Biochemist: The site on this target, a predicted PIN-domain nucleic acid-binding protein from Desulfallaceae, features a loop tryptophan beside leucine-rich helices. We start from a 63-residue minibinder.

Target: MDSGAVFALLCRSDKNHAPALAGLRKLQKQRALPVLTNYLLAETHALLSARLGPDAARMWVRHNIWPVERATEEDEKRAREILLSGRGGDCTFTDAVSFAVMERLGVDTAFTFDENFARYGFNTAETV

Starting binder: QKYKISEKDKDLFTKYFRLRNRGRLKGDKKTVKFAIKKIEKLMKKNGIDMPFDDFVFMFALQN

This is the structural model for those sequences.
């Protein structure tokens, strides 16, 4: 999952809301379990607070049911390599941490609308 | 149609959904079964009569 995909799920007026709902329902039917990183948790709270206000951000953190994978020191080292090498394009450090964690866990599919994940080599769950 | 669920019961749902998902990651079938039973009891207490998987989806989106 990335922060834009979480925002799309929570904001009914967002253009990606319907595709995000369909994507999450497809993952549920496949028995796939969405996972966040601790970096993504922080970024998503900041995004929700700025766009939907502090109460919405607090409620999301309070009631998020999806597991949070803690990035290791090796993930952070790998993320720095990805970011500084230019392999991630114009990705954020949070995205680079996600790439590193996904590499470590052998995860090949990201729930995202950000094309940087596809450019890095992951499948994206953007269609139903 | 949204159900009116107290903040205390929302926290309990959150706790047991998190427990269920952690059990799923670990392959811990006993923990998953325990968490499902707790969630189903809370659903009955709150008059929630939809299928379990539909409620998981609705709850995840209602934060």
């Amino acid at each position: 999952m990335d922060s834009g995909a979480v925002f799309a799920l929570l904001c009914r007026s967002d253009k990606n809301h319907a595709p995000a709902l369909a994507g999450l329902r497809k993952l549920q039917k496949q028995r796939a379990l969405p996972v966040l990183t601790n970096y993504l948790l922080a970024e998503t709270h900041a995004l929700l607070s700025a766009r939907l206000g502090p109460d919405a951000a607090r409620m999301w953190v309070r009631h998020n049911i999806w597991p949070v994978e803690r990035a290791t020191e090796e993930d952070e080292k790998r993320a720095r390599e990805i970011l500084l090498s230019g392999r991630g394009g114009d990705c954020t450090f949070t995205d680079a941490v996600s790439f590193a964690v996904m590499e470590r866990l052998g995860v090949d599919t990201a729930f995202t609308f950000d094309e940087n994940f596809a450019r890095y080599g992951f499948n994206t769950a953007e269609t139903v | 149609q949204k159900y009116k669920i107290s903040e205390k019961d929302k926290d309990l749902f959150t706790k047991y959904f998190r427990l269920r998902n952690r059990g799923r990651l670990k392959g811990d079938k006993k923990t998953v079964k325990f968490a499902i039973k707790k969630i189903e009891k809370l659903m009955k207490k709150n008059g929630i009569d939809m299928p379990f998987d539909d409620f998981v989806f609705m709850f995840a989106l209602q934060n």

Structural biologist: That tryptophan is the target's W66, and the binder meets the site with helices 1 and 3. All structures and binding effects here are computed and would need experimental confirmation.

Biochemist: True or false: N21Y, in binder helix 1, strengthens predicted binding.

Structural biologist: False; it weakens. Tyrosine still rests against the target's L33, W66 and P67, but lacks asparagine's hydrogen bond to the I65 backbone, the likely cost.

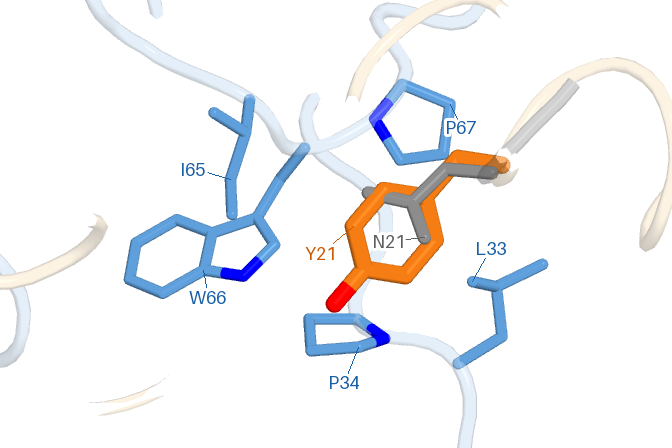
N21Y near target L33, I65, W66 and P67, with the old side chain gray, the new orange and target residues blue. Here and below, any dashes link polar atoms that lie close in one sampled model; the text follows the consensus of the predictions, so the two can differ.

Biochemist: Would K10L, in helix 1, be expected to bind less well?

Structural biologist: No, better, and it becomes the running best. Both side chains only graze the target's H63, so contacts don't explain the gain.

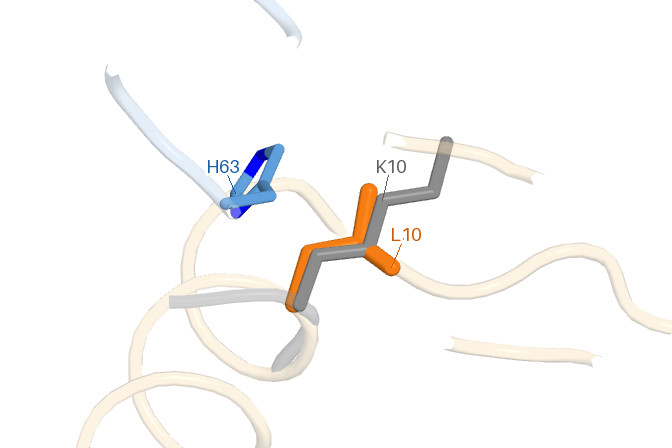
K10L beside target H63.

Biochemist: Is F57Y, in helix 3, a stronger predicted binder?

Structural biologist: No, weaker. Phenylalanine lies against the target's L21, L24 and R25. Tyrosine adds Q28 but trades packing on L21 for a hydrogen bond to its backbone, perhaps a poor exchange in this pose.

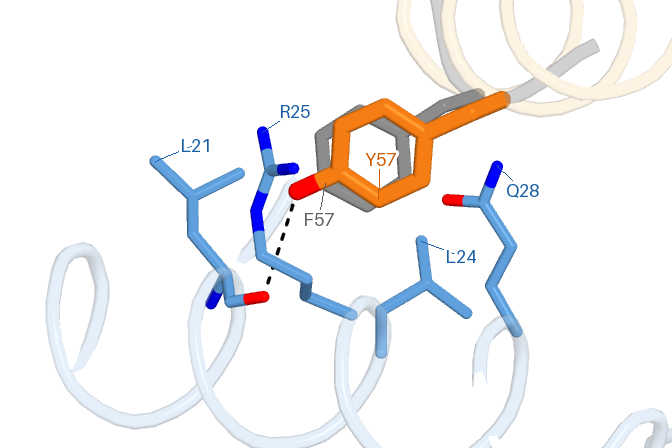
F57Y with target L21, L24, R25 and Q28.

Biochemist: How does N21I alter modelled recognition?

Structural biologist: It worsens greatly, with no reliable pose. Isoleucine's side chain cannot hydrogen-bond to the target's I65 backbone, again suggesting that this bond matters.

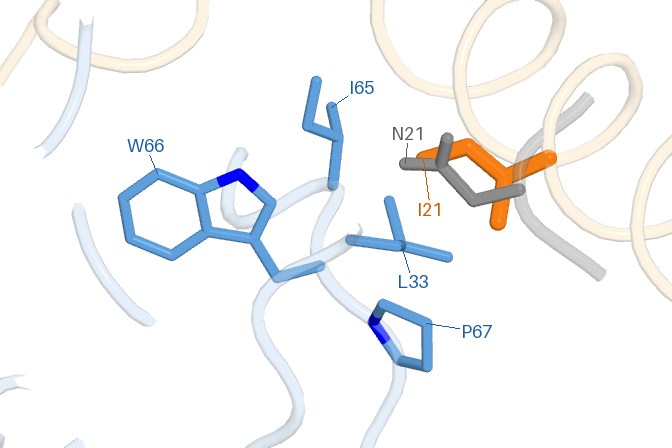
N21I with target L33, I65, W66 and P67.

Biochemist: Is R18L, in helix 1, predicted to be the better binder?

Structural biologist: No, far worse, and its placement becomes uncertain. Arginine lies on the target's I65 and hydrogen-bonds to the backbone of V61, R62 and N64. Leucine has no side-chain donors, so it probably removes an anchor.

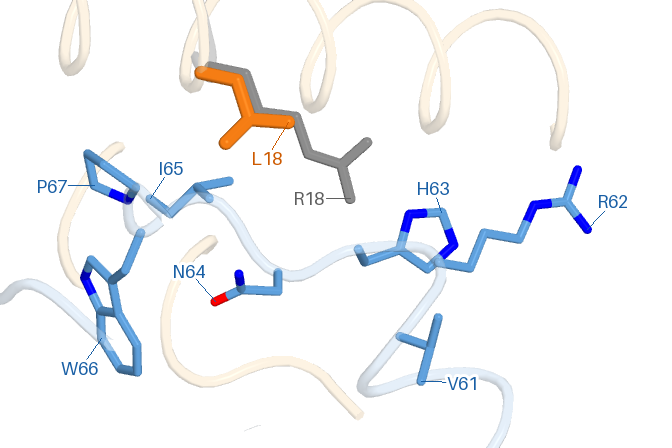
R18L with target V61, R62, N64 and I65.

Biochemist: True or false: R24L, in helix 1, strengthens predicted binding.

Structural biologist: False; it is essentially unchanged. Arginine bonds to the target's R31 backbone and touches L33. Leucine keeps neither contact, so they seem dispensable.

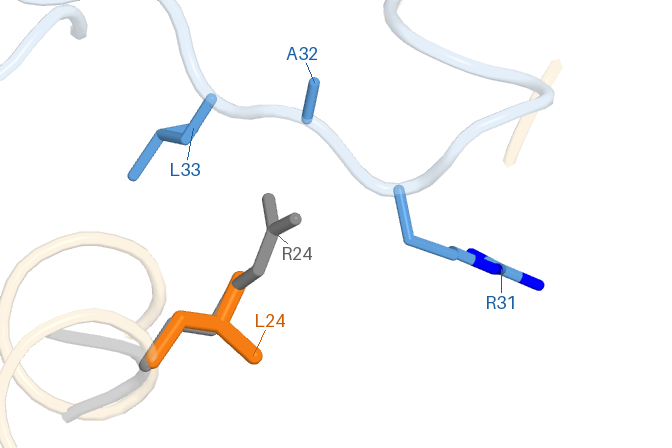
R24L near target R31 and L33.

Biochemist: Would R24W be expected to bind less well?

Structural biologist: No, about as well. Tryptophan leans on the target's R31 and L33 without the hydrogen bond, and binder D53 loses its salt bridge to R31. We keep arginine.

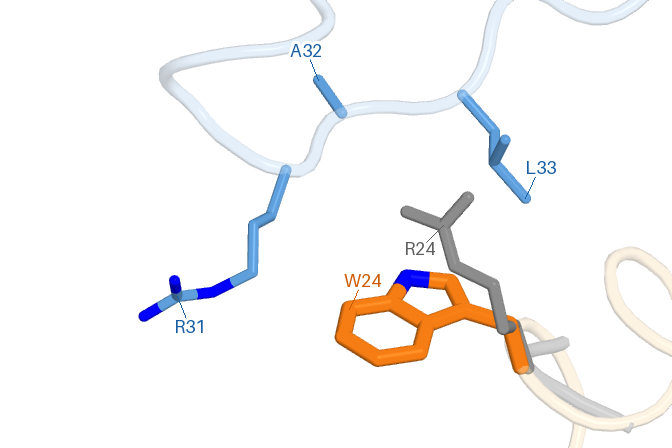
R24W near target R31 and L33.

Biochemist: Is F17L, in helix 1, a stronger predicted binder?

Structural biologist: Yes, stronger, and it joins K10L in the running best. Both side chains pack against the target's I65. Binder R20 no longer sits near the like-charged target R31, which may help, although D53's salt bridge to R31 also goes.

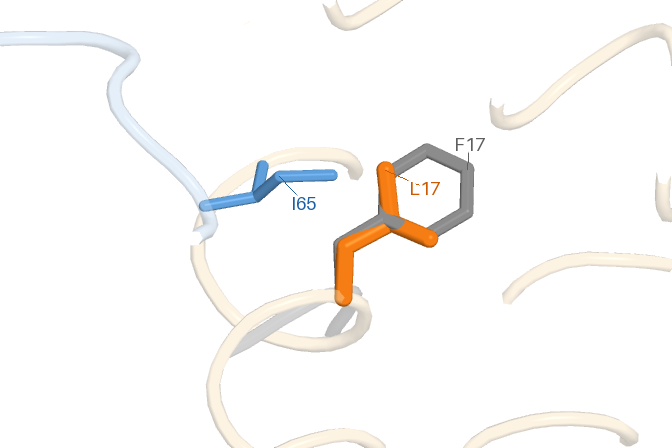
F17L against target I65.

Biochemist: How does D54E+F57Y+Q62L alter modelled recognition?

Structural biologist: It improves, and all three carry forward. In helix 3, the longer E54 keeps the salt bridge to target R25 and adds packing on R25 and Q28. Y57 now lies against the target's L24, L27, Q28, A32 and W66, hydrogen-bonding to the A32 backbone. Position 62 makes no lasting contact either way. F57Y alone hurt earlier, so context seems to matter, and no single mutation earns the credit.

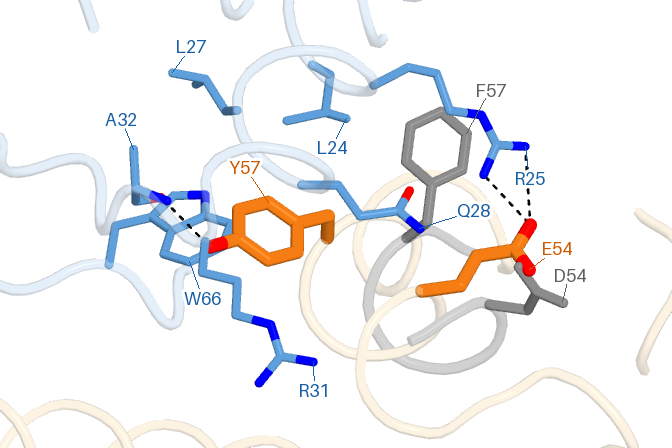
F57Y+D54E with target L24, R25, L27, Q28, A32 and W66.

Biochemist: Is N21Y+V56W+Y57V predicted to be the better binder?

Structural biologist: No, far worse. Binder position 21 again loses its backbone bond. W56 leaves the target's W66 for L24, Q28 and I65, while the small V57 touches only R25, and binder E54 loses its salt bridge. The blame can't be divided.

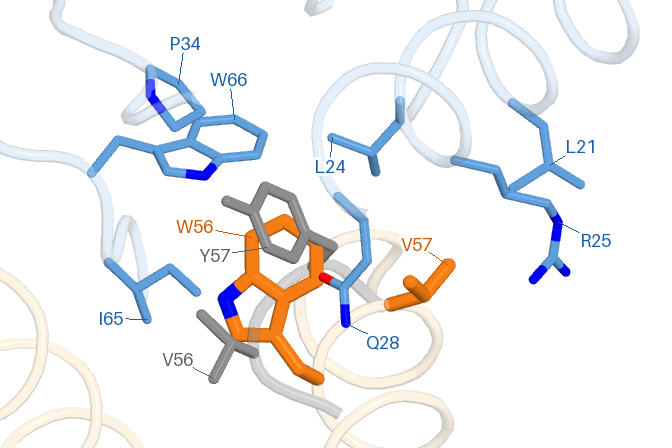
Y57V+V56W with target L24, R25, Q28, I65 and W66.

Biochemist: True or false: E7D, in helix 1, strengthens predicted binding.

Structural biologist: False; it is essentially unchanged. The shorter aspartate gives up the salt bridge to target R62, perhaps tolerably because binder D11 also pairs with that arginine.

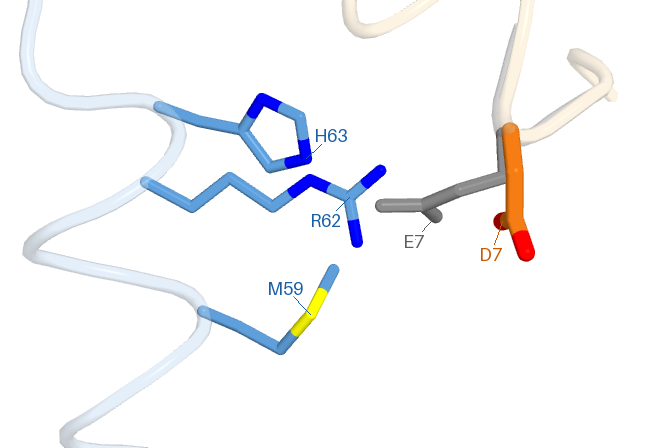
E7D near target R62.

Biochemist: Would R20Y, in helix 1, be expected to bind less well?

Structural biologist: No, about as well. Arginine merely brushes the target's L33 and tyrosine makes no stable contact, so little seems at stake.

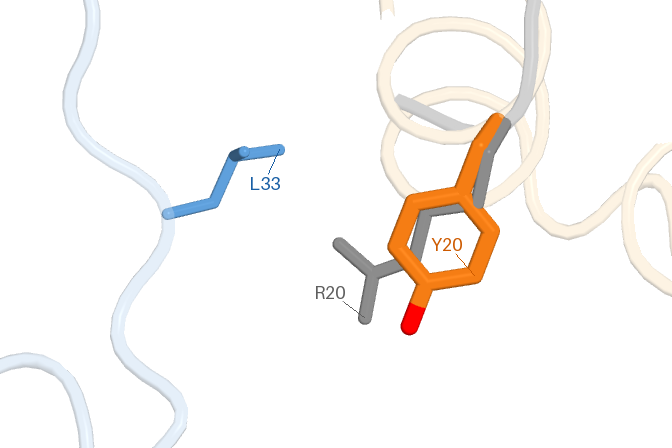
R20Y near target L33.

Biochemist: Is E54D+F59L+N63S a stronger predicted binder than the running best?

Structural biologist: No, far weaker. D54 keeps the salt bridge to target R25 but loses the packing, and L59, in helix 3, lets go of target I65. The binder's last residue makes only glancing contact either way. Its Y57 also loses the A32 bond. This trial can't separate the causes.

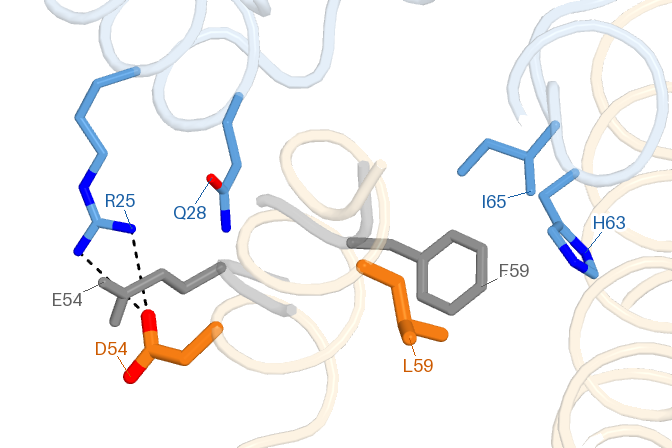
E54D+F59L with target R25, Q28 and I65.

Biochemist: How does L10A alter modelled recognition?

Structural biologist: It is about the same. Alanine settles against the target's H63, which leucine only skims, so a large side chain seems unnecessary. Leucine stays.

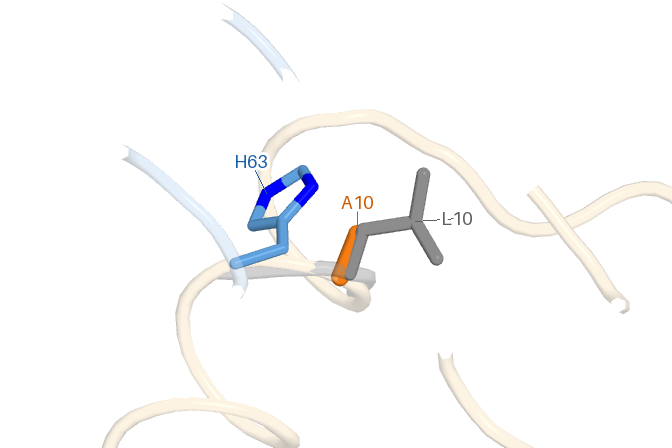
L10A beside target H63.

Biochemist: Is D11P, in helix 1, predicted to be the better binder?

Structural biologist: No, worse. The salt bridge to target R62 gives way to a faint touch on H63. Proline also tends to disrupt helices, so either effect could be responsible.

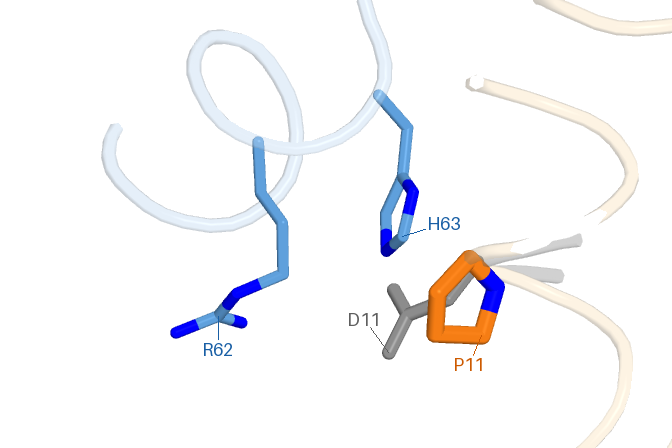
D11P near target R62 and H63.

Biochemist: True or false: Y57K strengthens predicted binding.

Structural biologist: False; it gets far weaker. Tyrosine's broad packing and its bond to target A32 vanish. Lysine puts a positive charge near target R25, which binder E54 stops pairing with. Lost packing and repulsion probably both contribute.

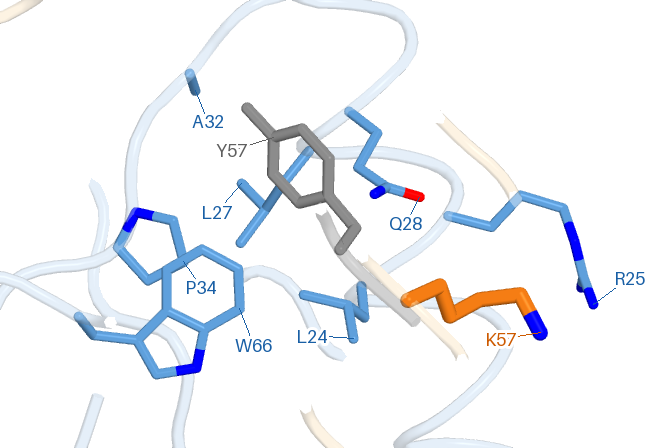
Y57K with target L24, R25, L27, Q28, A32 and W66.

Biochemist: Would F59L alone be expected to bind less well?

Structural biologist: Yes, far less well. Leucine loses phenylalanine's contact with target I65, binder V56 leaves target W66, and Y57 shifts toward target L21 and R25. The ring may hold helix 3 in position, and its loss could account for the E54D+F59L+N63S result.

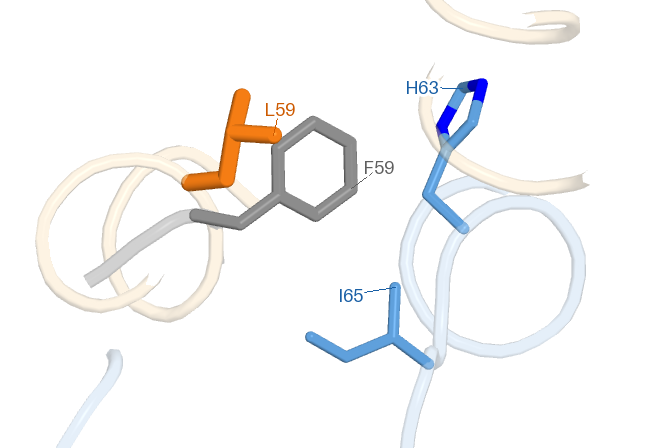
F59L near target H63 and I65.

Biochemist: Is L10Q+N21H+N63Q a stronger predicted binder?

Structural biologist: No, far weaker. Q10 gains a hydrogen bond to target H63, while Q63 makes no persistent contact. H21 keeps the packing but lacks the bond to the target's I65 backbone. That fits the other replacements of N21, though this trial doesn't isolate it.

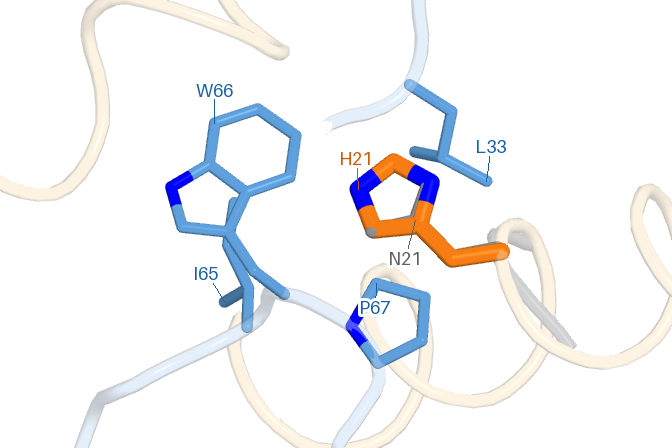
N21H with target L33, I65, W66 and P67.

Biochemist: Which design is best overall?

Structural biologist: K10L+F17L+D54E+F57Y+Q62L, predicted to bind far better than the start, with a confidently modelled interface.

Final binder: QKYKISEKDLDLFTKYLRLRNRGRLKGDKKTVKFAIKKIEKLMKKNGIDMPFDEFVYMFALLN

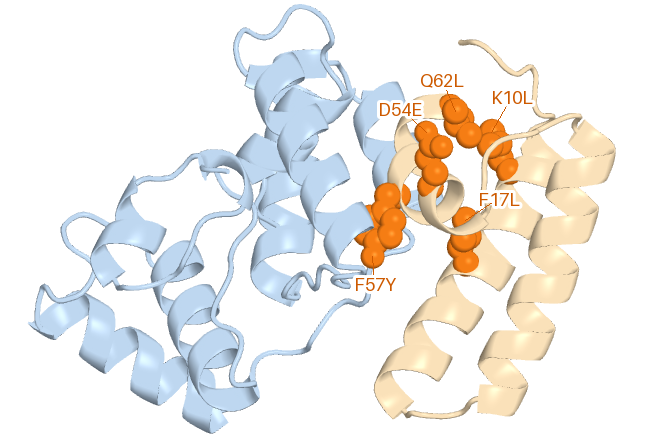
The final complex, with the target pale blue, the binder pale orange and side chains that differ from the start as orange spheres.

Biochemist: So what does this target want from a binder?

Structural biologist: The predictions favor hydrogen bonds to its backbone from V61 to I65, supplied by binder R18 and N21. They favor hydrophobic cover on target I65, with leucine at binder position 17 and phenylalanine at 59. Binder position 57 suits an aromatic ring between target L24 and W66, with tyrosine favored only in the design that also has E54 and L62. Acidic side chains at binder 11 and 54 complement target R62 and R25.

Binder positions 7, 20 and 24 tolerate the changes tried, and 10 takes leucine or alanine. The predictions argue against replacing R18 or N21, swapping F59 for leucine, putting proline at 11, or placing a positive charge at 57 beside the target's R25.